# A nanobody against a Bacteroidota outer membrane insertion C-signal protein

The target is a Bacteroidota sequence annotated as an outer membrane insertion C-signal, and the binder is a nanobody (VHH).

Target: MKKIVLLAFFGLFSLTVFSQTTITFHQSNLPFIGVNYQFGERFIPEFRVGTDSYFENMSAELAANYIFKKTDRFEFYGGAGLRVRSFDGVVVPIGLNIYPFEQKDFGFHIEGAPIIGFNDDSIFRGSFGLRYRFVKN

Starting binder: QVQLVESGGGLVQAGGSLRLSCTASGRTFSIKRMAWFRQAPGKEREFLATVSWKSGRTYYMDSVKGRFTISRDKGKNTVYLQMDSLKPEDTAVYYCTAPDGYFYFKDYWGQGTQVTVSS

The two are predicted to dock like this:
């Protein structure tokens, strides 16, 4: 009995994990790509990797974003994160996810994020781009 | 807009040294980092080094680490590339760049300065 319940729980958890995943692409003065998972309706941790092809510096960032307001086509979020390597520091993302279609798998986003530097300069990062959410049902 | 003007290029013998300068003008308050690239004939542009404007923190491509030194002078809005132990394969047009400080659709680039290293 307990083993069957554990296997069912792990199986269900695996399905929900995959179906709540989003890949993000950000064009920016500090461009990056990210992968995030949405816990519940509002909490969105995201791992981000810098993609600046003109600088050999691969920054990494872990952000915790929270959707504080939803409408039919928009999600307004704010968050905090940590960035390492180039322009390392505390990141404060504030942004907007835009899902213009009835299926909410493909969308756009705009984000502004001051980065308060630890060992490098502080900078304002502005970005916009595309997002794809793996939606199930 | 930001305008970037490189100078200091020229002809130098192998093993010699050269110092490039790049002076920024216009809306320079938006500059947060500057970098040097080079492009040899028939090759892709190659990143060399970058410097963070306020802190002076530097990053180098492995191929030039130890031979090239990037620095900046905030008072003169100028970034430098000190090139030592030059080799004929360092022959290229050298460009300085500065990314836009906000939304990034293009970098600002200088016109380039020719560096020629003779054997």
């Amino acid at each position: 009995m307990k083993k069957i319940v554990l296997l069912a729980f792990f199986g269900l958890f695996s399905l929900t994990v995959f179906s709540q995943t989003t890949i993000t692409f950000h064009q920016s003065n500090l461009p990056f790509i990210g992968v995030n998972y949405q816990f519940g309706e509002r909490f969105i941790p995201e791992f981000r990797v810098g993609t600046d092809s003109y600088f050999e510096n691969m920054s990494a960032e872990l952000a915790a974003n929270y959707i504080f307001k939803k409408t039919d086509r928009f999600e307004f979020y704010g968050g905090a994160g940590l960035r390492v390597r180039s322009f390392d520091g505390v990141v404060v993302p504030i942004g907007l996810n835009i899902y213009p279609f009835e299926q909410k798998d493909f969308g756009f986003h705009i984000e502004g994020a001051p980065i308060i530097g630890f060992n490098d300069d502080s900078i304002f990062r502005g970005s916009f781009g595309l997002r794809y959410r793996f939606v199930k049902n | 807009q930001v305008q970037l003007v490189e100078s200091g290029g020229g002809l130098v013998q192998a093993g010699g040294s050269l110092r490039l300068s790049c002076t920024a003008s216009g809306r320079t308050f938006s500059i947060k980092r500057m970098a040097w690239f080079r492009q040899a004939p028939g090759k892709e542009r190659e990143f060399l080094a970058t410097v963070s404007w306020k802190s002076g923190r530097t990053y180098y491509m492995d191929s030039v680490k130890g031979r090239f030194t990037i620095s900046r002078d905030k008072g003169k809005n100028t970034v430098y590339l000190q090139m030592d132990s030059l080799k004929p394969e360092d022959t290229a047009v050298y460009y300085c760049t500065a990314p836009d400080g906000y939304f990034y659709f293009k970098d600002y680039w200088g016109q380039g300065t020719q560096v020629t290293v003779s054997s």

Numbering is sequential along each chain, with no antibody scheme. All structures and binding outcomes here are computed, not measured.

The site spans target strands (Q27–S28, I110–E111, I123–F128) and loops carrying aromatics (Y54, F55, F87) and aspartates (D52, D88, D120, D121). At the start, CDR1 meets target D52, F87 and I123, CDR2 reaches the loops around target D88 and D120, and CDR3 lies along the strands.

## The acidic loops and their neighbours

By the model's reckoning, S52D+R57D+Y59F is a weaker binder than the starting design. It has no reliable pose. Originally, binder S52 hydrogen-bonds to target D120, binder R57 forms a salt bridge with target D88, and binder Y59 bonds to the backbone of target R85. The new aspartates plausibly repel this acidic patch, and phenylalanine lacks the tyrosine hydroxyl.

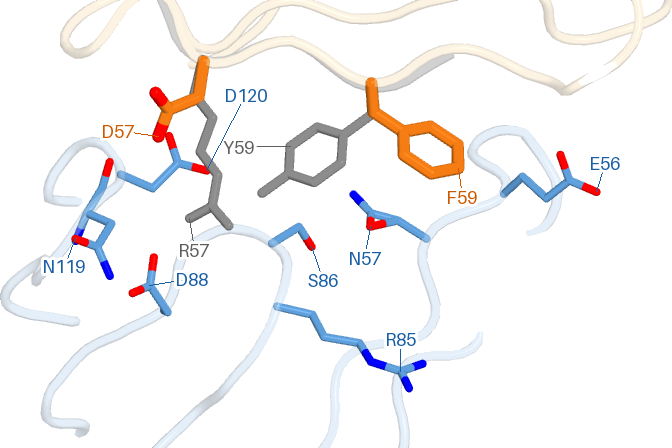
Y59F and R57D laid onto the earlier pose near target R85, D88 and D120, with old side chains gray, new ones orange and target residues blue. These views use one predicted model apiece and draw its polar contacts as dashes; some don't hold up in repeat predictions, and the text doesn't count them.

Next to the starting design, R33E+A35R+S52T is predicted to bind worse. The model cannot place it with confidence. Reversing the charge at binder position 33 would turn a salt bridge with target D52 into repulsion. The other mutations add bulk at binder A35, which had no steady contact, and branch the serine that bonds to target D120.

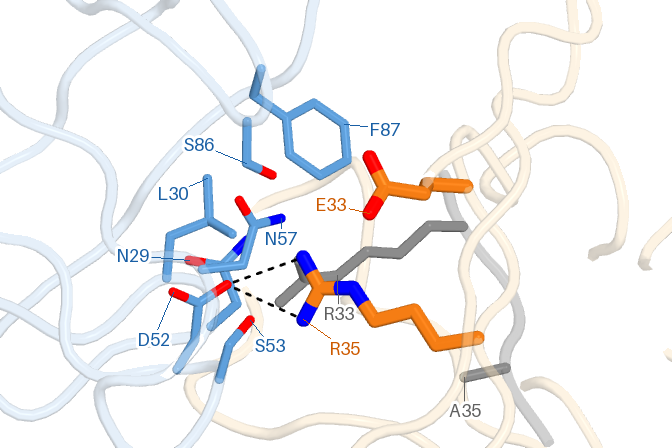
R33E and A35R near target N29, D52 and F87.

Under R57K+Y59W+F103Y, predicted binding is impaired. No trustworthy pose emerges, although charge and aromatic character are conserved. Shape may matter at the binder's contacts with target D88, S86 and G126–S127, but the culprit is unresolved.

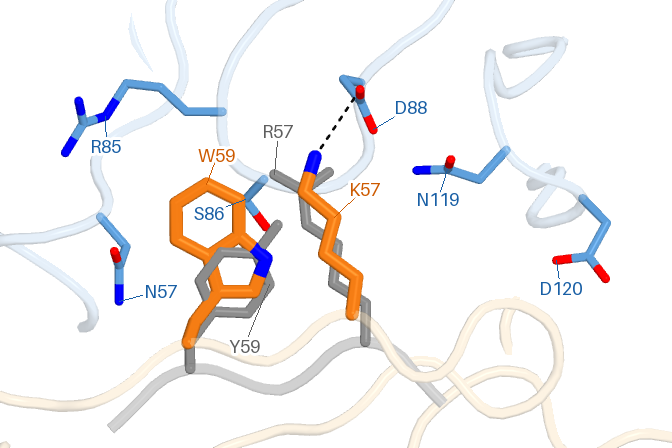
Y59W and R57K near target N57, S86 and D88.

Carrying K32Q+Y59H+Y104F, the binder is predicted to be stronger than the starting design. Binder Q32 gives up target F87, keeps I123 and hydrogen-bonds to the F124 backbone. Binder H59 moves to target F55, and binder F104 touches target Q27 as well as S28. Binder R33 and Y102 gain bonds to the backbones of target N29 and G126, respectively, which may outweigh a lost bond from binder S55 to target D120. This becomes the best design so far.

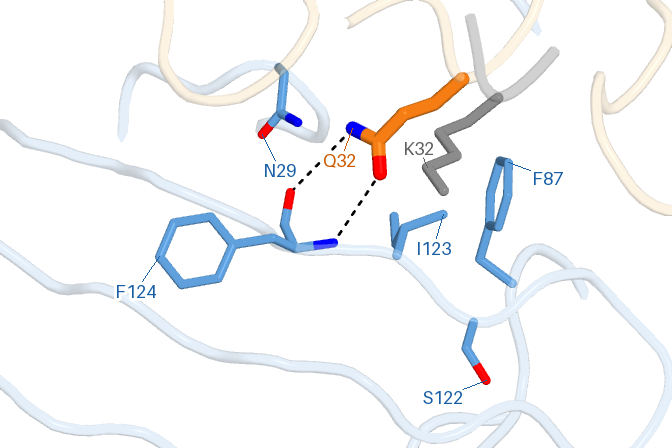
K32Q near target F87, I123 and F124.

As for S55H+R57H+F103H, the model expects far looser binding than for the best design so far. The pose is unresolved. Histidine is mostly neutral, so it is probably a poor substitute for binder R57 against target D88. It is also bulkier than binder S55 at target D121 and more polar than binder F103 on the strand.

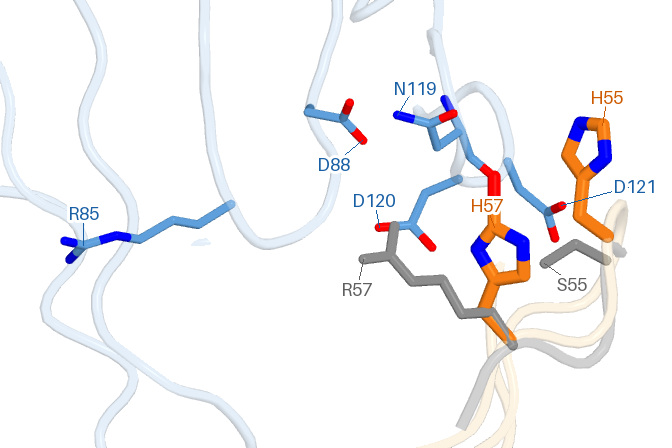
R57H and S55H near target D88, D120 and D121.

The model rates S55I+R57I+G101R far weaker than the best design so far. It finds no dependable pose. Isoleucines cannot supply the side-chain bonds to target D121 and D88, and replacing binder G101 may disturb its backbone bond to target N29.

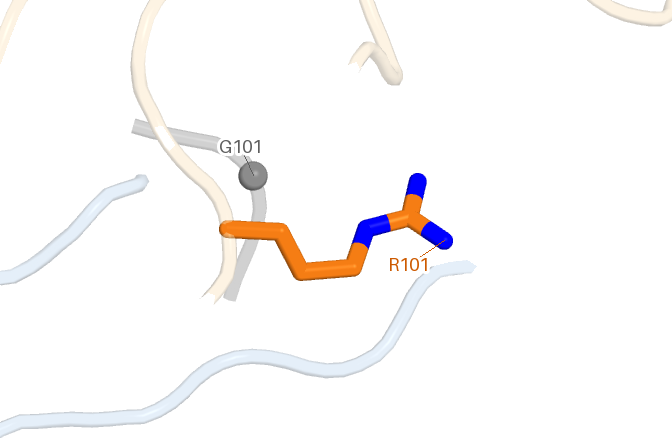
G101R laid onto the earlier pose, with no target residue close enough to be drawn.

## CDR1 and CDR2 around target F55 and F87

Next to the best design so far, R33Y+S55N+H59L is predicted to bind far worse. Its placement is uncertain. Binder R33 had bridged to target D52, bonded to the N29 backbone and rested against Y54 and F87. Tyrosine offers a ring but no charge, a likely cost alongside the altered contacts at target D121 and F55.

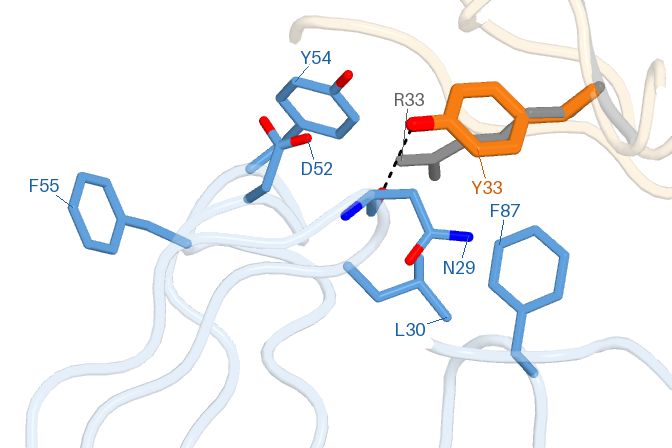
R33Y near target D52, Y54 and F87.

With Q32R+S52L+Y102L, computed binding is greatly improved. Binder R32 lies against target F87 and D121 and bonds to the S122 backbone. Binder L52 trades serine's hydrogen bond to target D120 for contact with target F55, S86, F87 and D120, suggesting that this spot suits a nonpolar side chain. Binder L102 stays against target F124 but loses the backbone bonds to N29 and G126. Binder S55 switches from target D121 to D120. The mutations share the credit, and all carry forward.

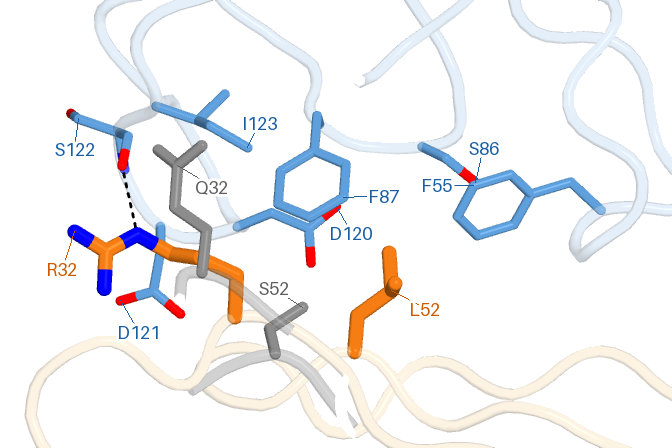
Q32R and S52L near target F55, F87, D120 and S122.

Carrying K54R+R57F+L102Y, the binder is probably far weaker than the best design so far. No convincing pose results. Binder R57 had bonded to the target R85 backbone and bridged to D120, which a phenylalanine side chain cannot do. The changes to binder K54, beside target D121, and L102, on the strand, may also contribute.

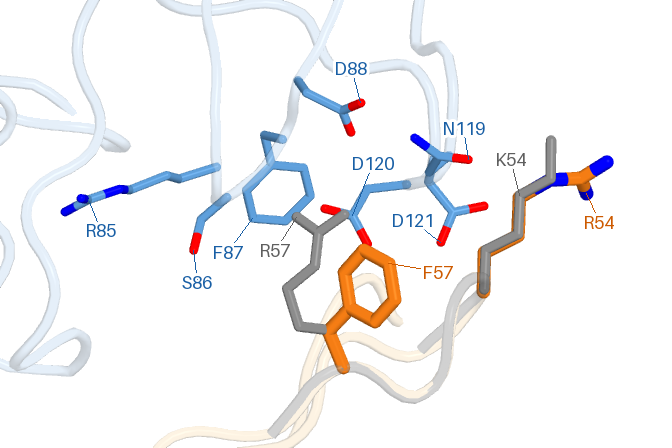
R57F and K54R laid onto the earlier pose near target R85, D120 and D121.

## CDR3 and the surface around target D52

For F29D+L102Y+F105K, the prediction is tighter binding than for the best design so far. Binder F105 had rested against target D52 and Y54. Lysine instead forms a salt bridge with target D52 and touches N29 and F55, a sensible match for an acid among aromatics. Binder Y102 restores the backbone bond to target G126, while binder position 29 makes no steady contact before or after. All are kept. L102Y's presence here suggests that the previous design suffered from K54R or R57F.

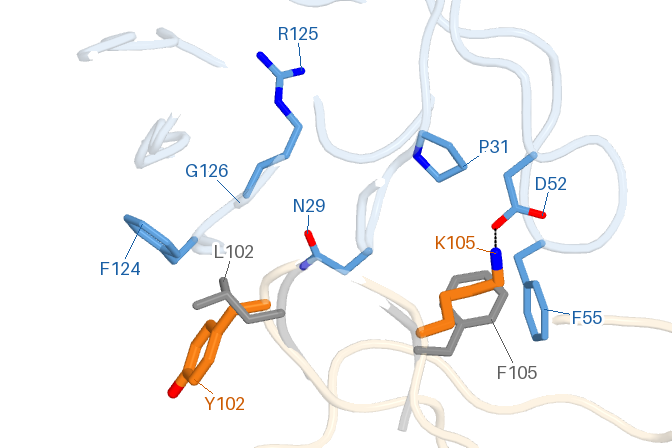
F105K and L102Y near target D52, F55, F124 and G126.

By the model's reckoning, R32H+P99V+K105L is far weaker than the best design so far. Binder L105 loses the salt bridge to target D52, and V99 loses proline's contact with target F55. Binder H32 bonds to target D121 in place of the S122 backbone. Binder R33 and G101 also release target N29, so the damage seems to spread beyond the mutated positions.

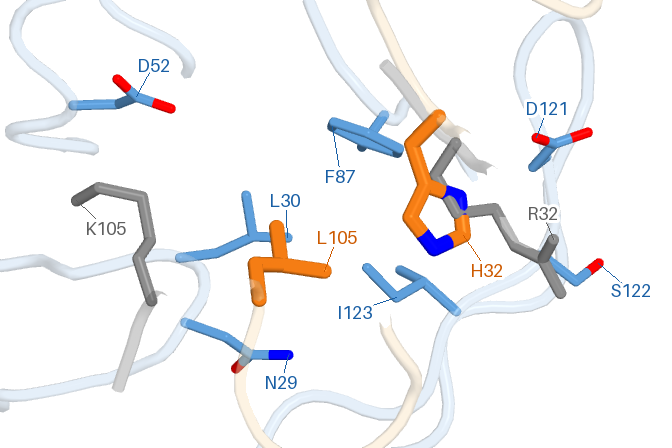
R32H and K105L near target N29, D52, F87 and D121.

Compared with the best design so far, R32I+S55N+P99R is predicted to bind far worse. The pose shifts. Binder R99 gains a salt bridge to target D52, but binder I32 retains only target F87, and binder N55 bonds to the target N119 backbone instead of D120. The new charge pair apparently cannot make up for the rearrangement.

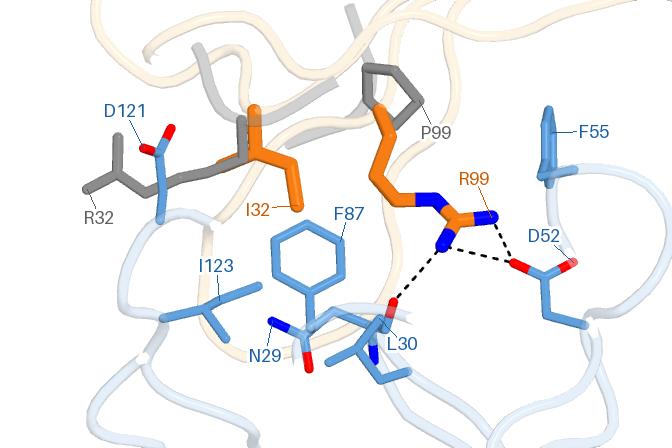
R32I and P99R near target D52, F55 and F87.

Under R32K+R57K+F104G, modelled binding is impaired. Binder K32 keeps most of arginine's contacts but loses target D121. Binder K57 still bridges to target D88 but no longer to D120, perhaps because arginine's broader head spans these acids better. Binder G104 loses target F128 and only grazes S28 and N29.

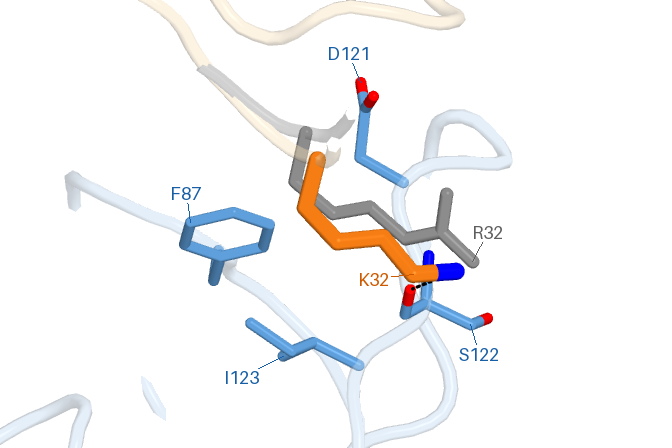
R32K near target F87, D121, S122 and I123.

## The aromatic contacts of target F55 and the strands

Carrying T50S+L52K+F103Y, the binder is expected to be far weaker than the best design so far. It lacks a credible pose. Binder T50 loses a methyl beside target F55, and a charge replaces binder L52 beside target F87. Binder F103, which covered target I110 and G126–F128, gains a hydroxyl. Each change may spoil a nonpolar contact.

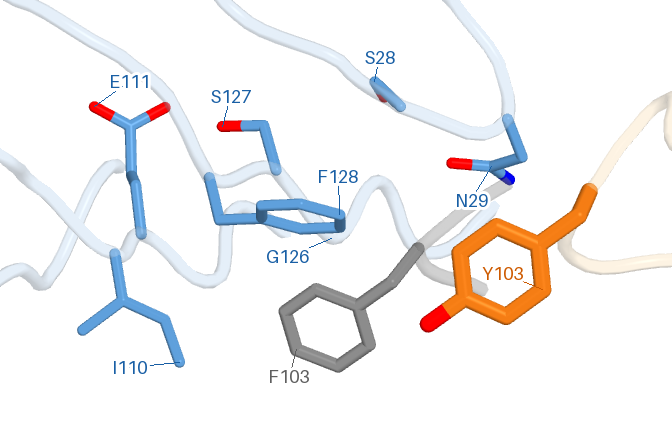
F103Y laid onto the earlier pose near target I110, G126, S127 and F128.

Turning to T50K+G101D+D107F, the model predicts far looser binding than for the best design so far. Binder K50 still touches target F55, D101 keeps the backbone bond to target N29, and F107 gains target Y54. The visible cost is elsewhere: binder Y102 loses target F124 and G126, and F103 loses target S127. CDR3 may be less well seated on the strand.

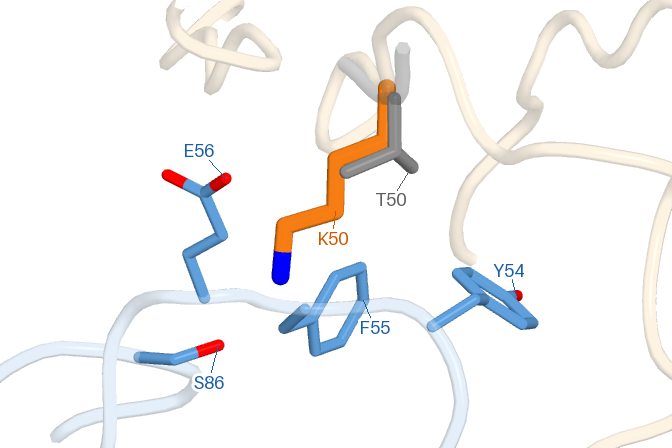
T50K near target Y54, F55, E56 and S86.

The model judges R33N+S55Y+F104W far weaker than the best design so far. The binder adopts a different pose. Binder N33 merely brushes target Y54, without arginine's salt bridge to D52. Binder Y55 leaves target D120 for I123 and F124, and binder W104 finds no steady partner in place of target F128. Losing these anchors plausibly explains the move.

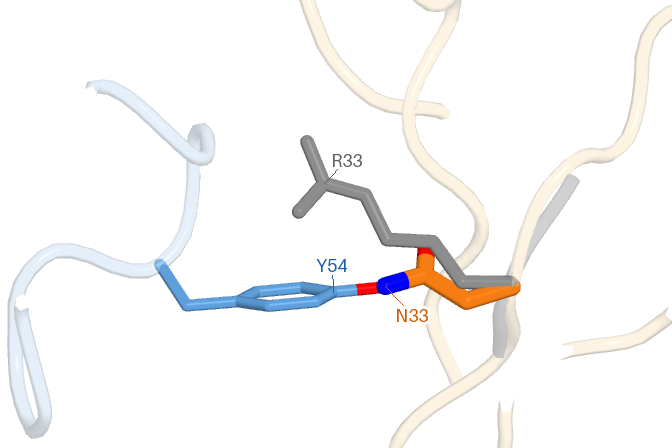
R33N near target Y54, with the old binder laid onto the new pose.

## What the target wants

The best design overall carries F29D+K32R+S52L+Y59H+Y104F+F105K relative to the start, with Y102 restored. It has a confidently modelled interface and is predicted to bind far better than the starting design.

Final binder: QVQLVESGGGLVQAGGSLRLSCTASGRTDSIRRMAWFRQAPGKEREFLATVLWKSGRTHYMDSVKGRFTISRDKGKNTVYLQMDSLKPEDTAVYYCTAPDGYFFKKDYWGQGTQVTVSS

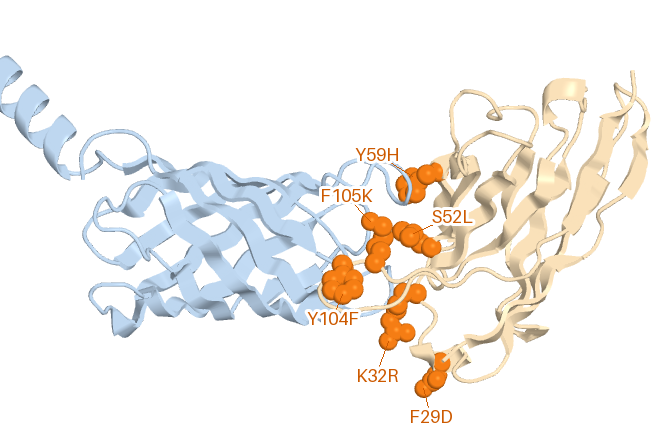
The whole final complex, with the target pale blue, the binder pale orange and side chains that differ from the start as orange spheres.

Mutations always came in groups, so single-position preferences are inferences. The predictions favor positive charge facing the target's acids: binder R33 and K105 at target D52, and binder R57 between target D88 and D120. Binder R32 suits target F87 and the S122 backbone, while a small, polar S55 and K54 serve the target's D120–D121 loop.

They also favor nonpolar contact around the target's aromatics, with binder L52 against target F87 and binder A35, F37, T50 and P99 around target F55. On the strands, binder G101 and Y102 supply backbone bonds to target N29 and G126, while binder F103 and F104 cover target F128.

The changes to avoid are charge at binder position 52, larger side chains at 55 or 101, and replacement of R33, R57 or F103. Every design carrying one of these is predicted to bind worse, even when the substitution is conservative.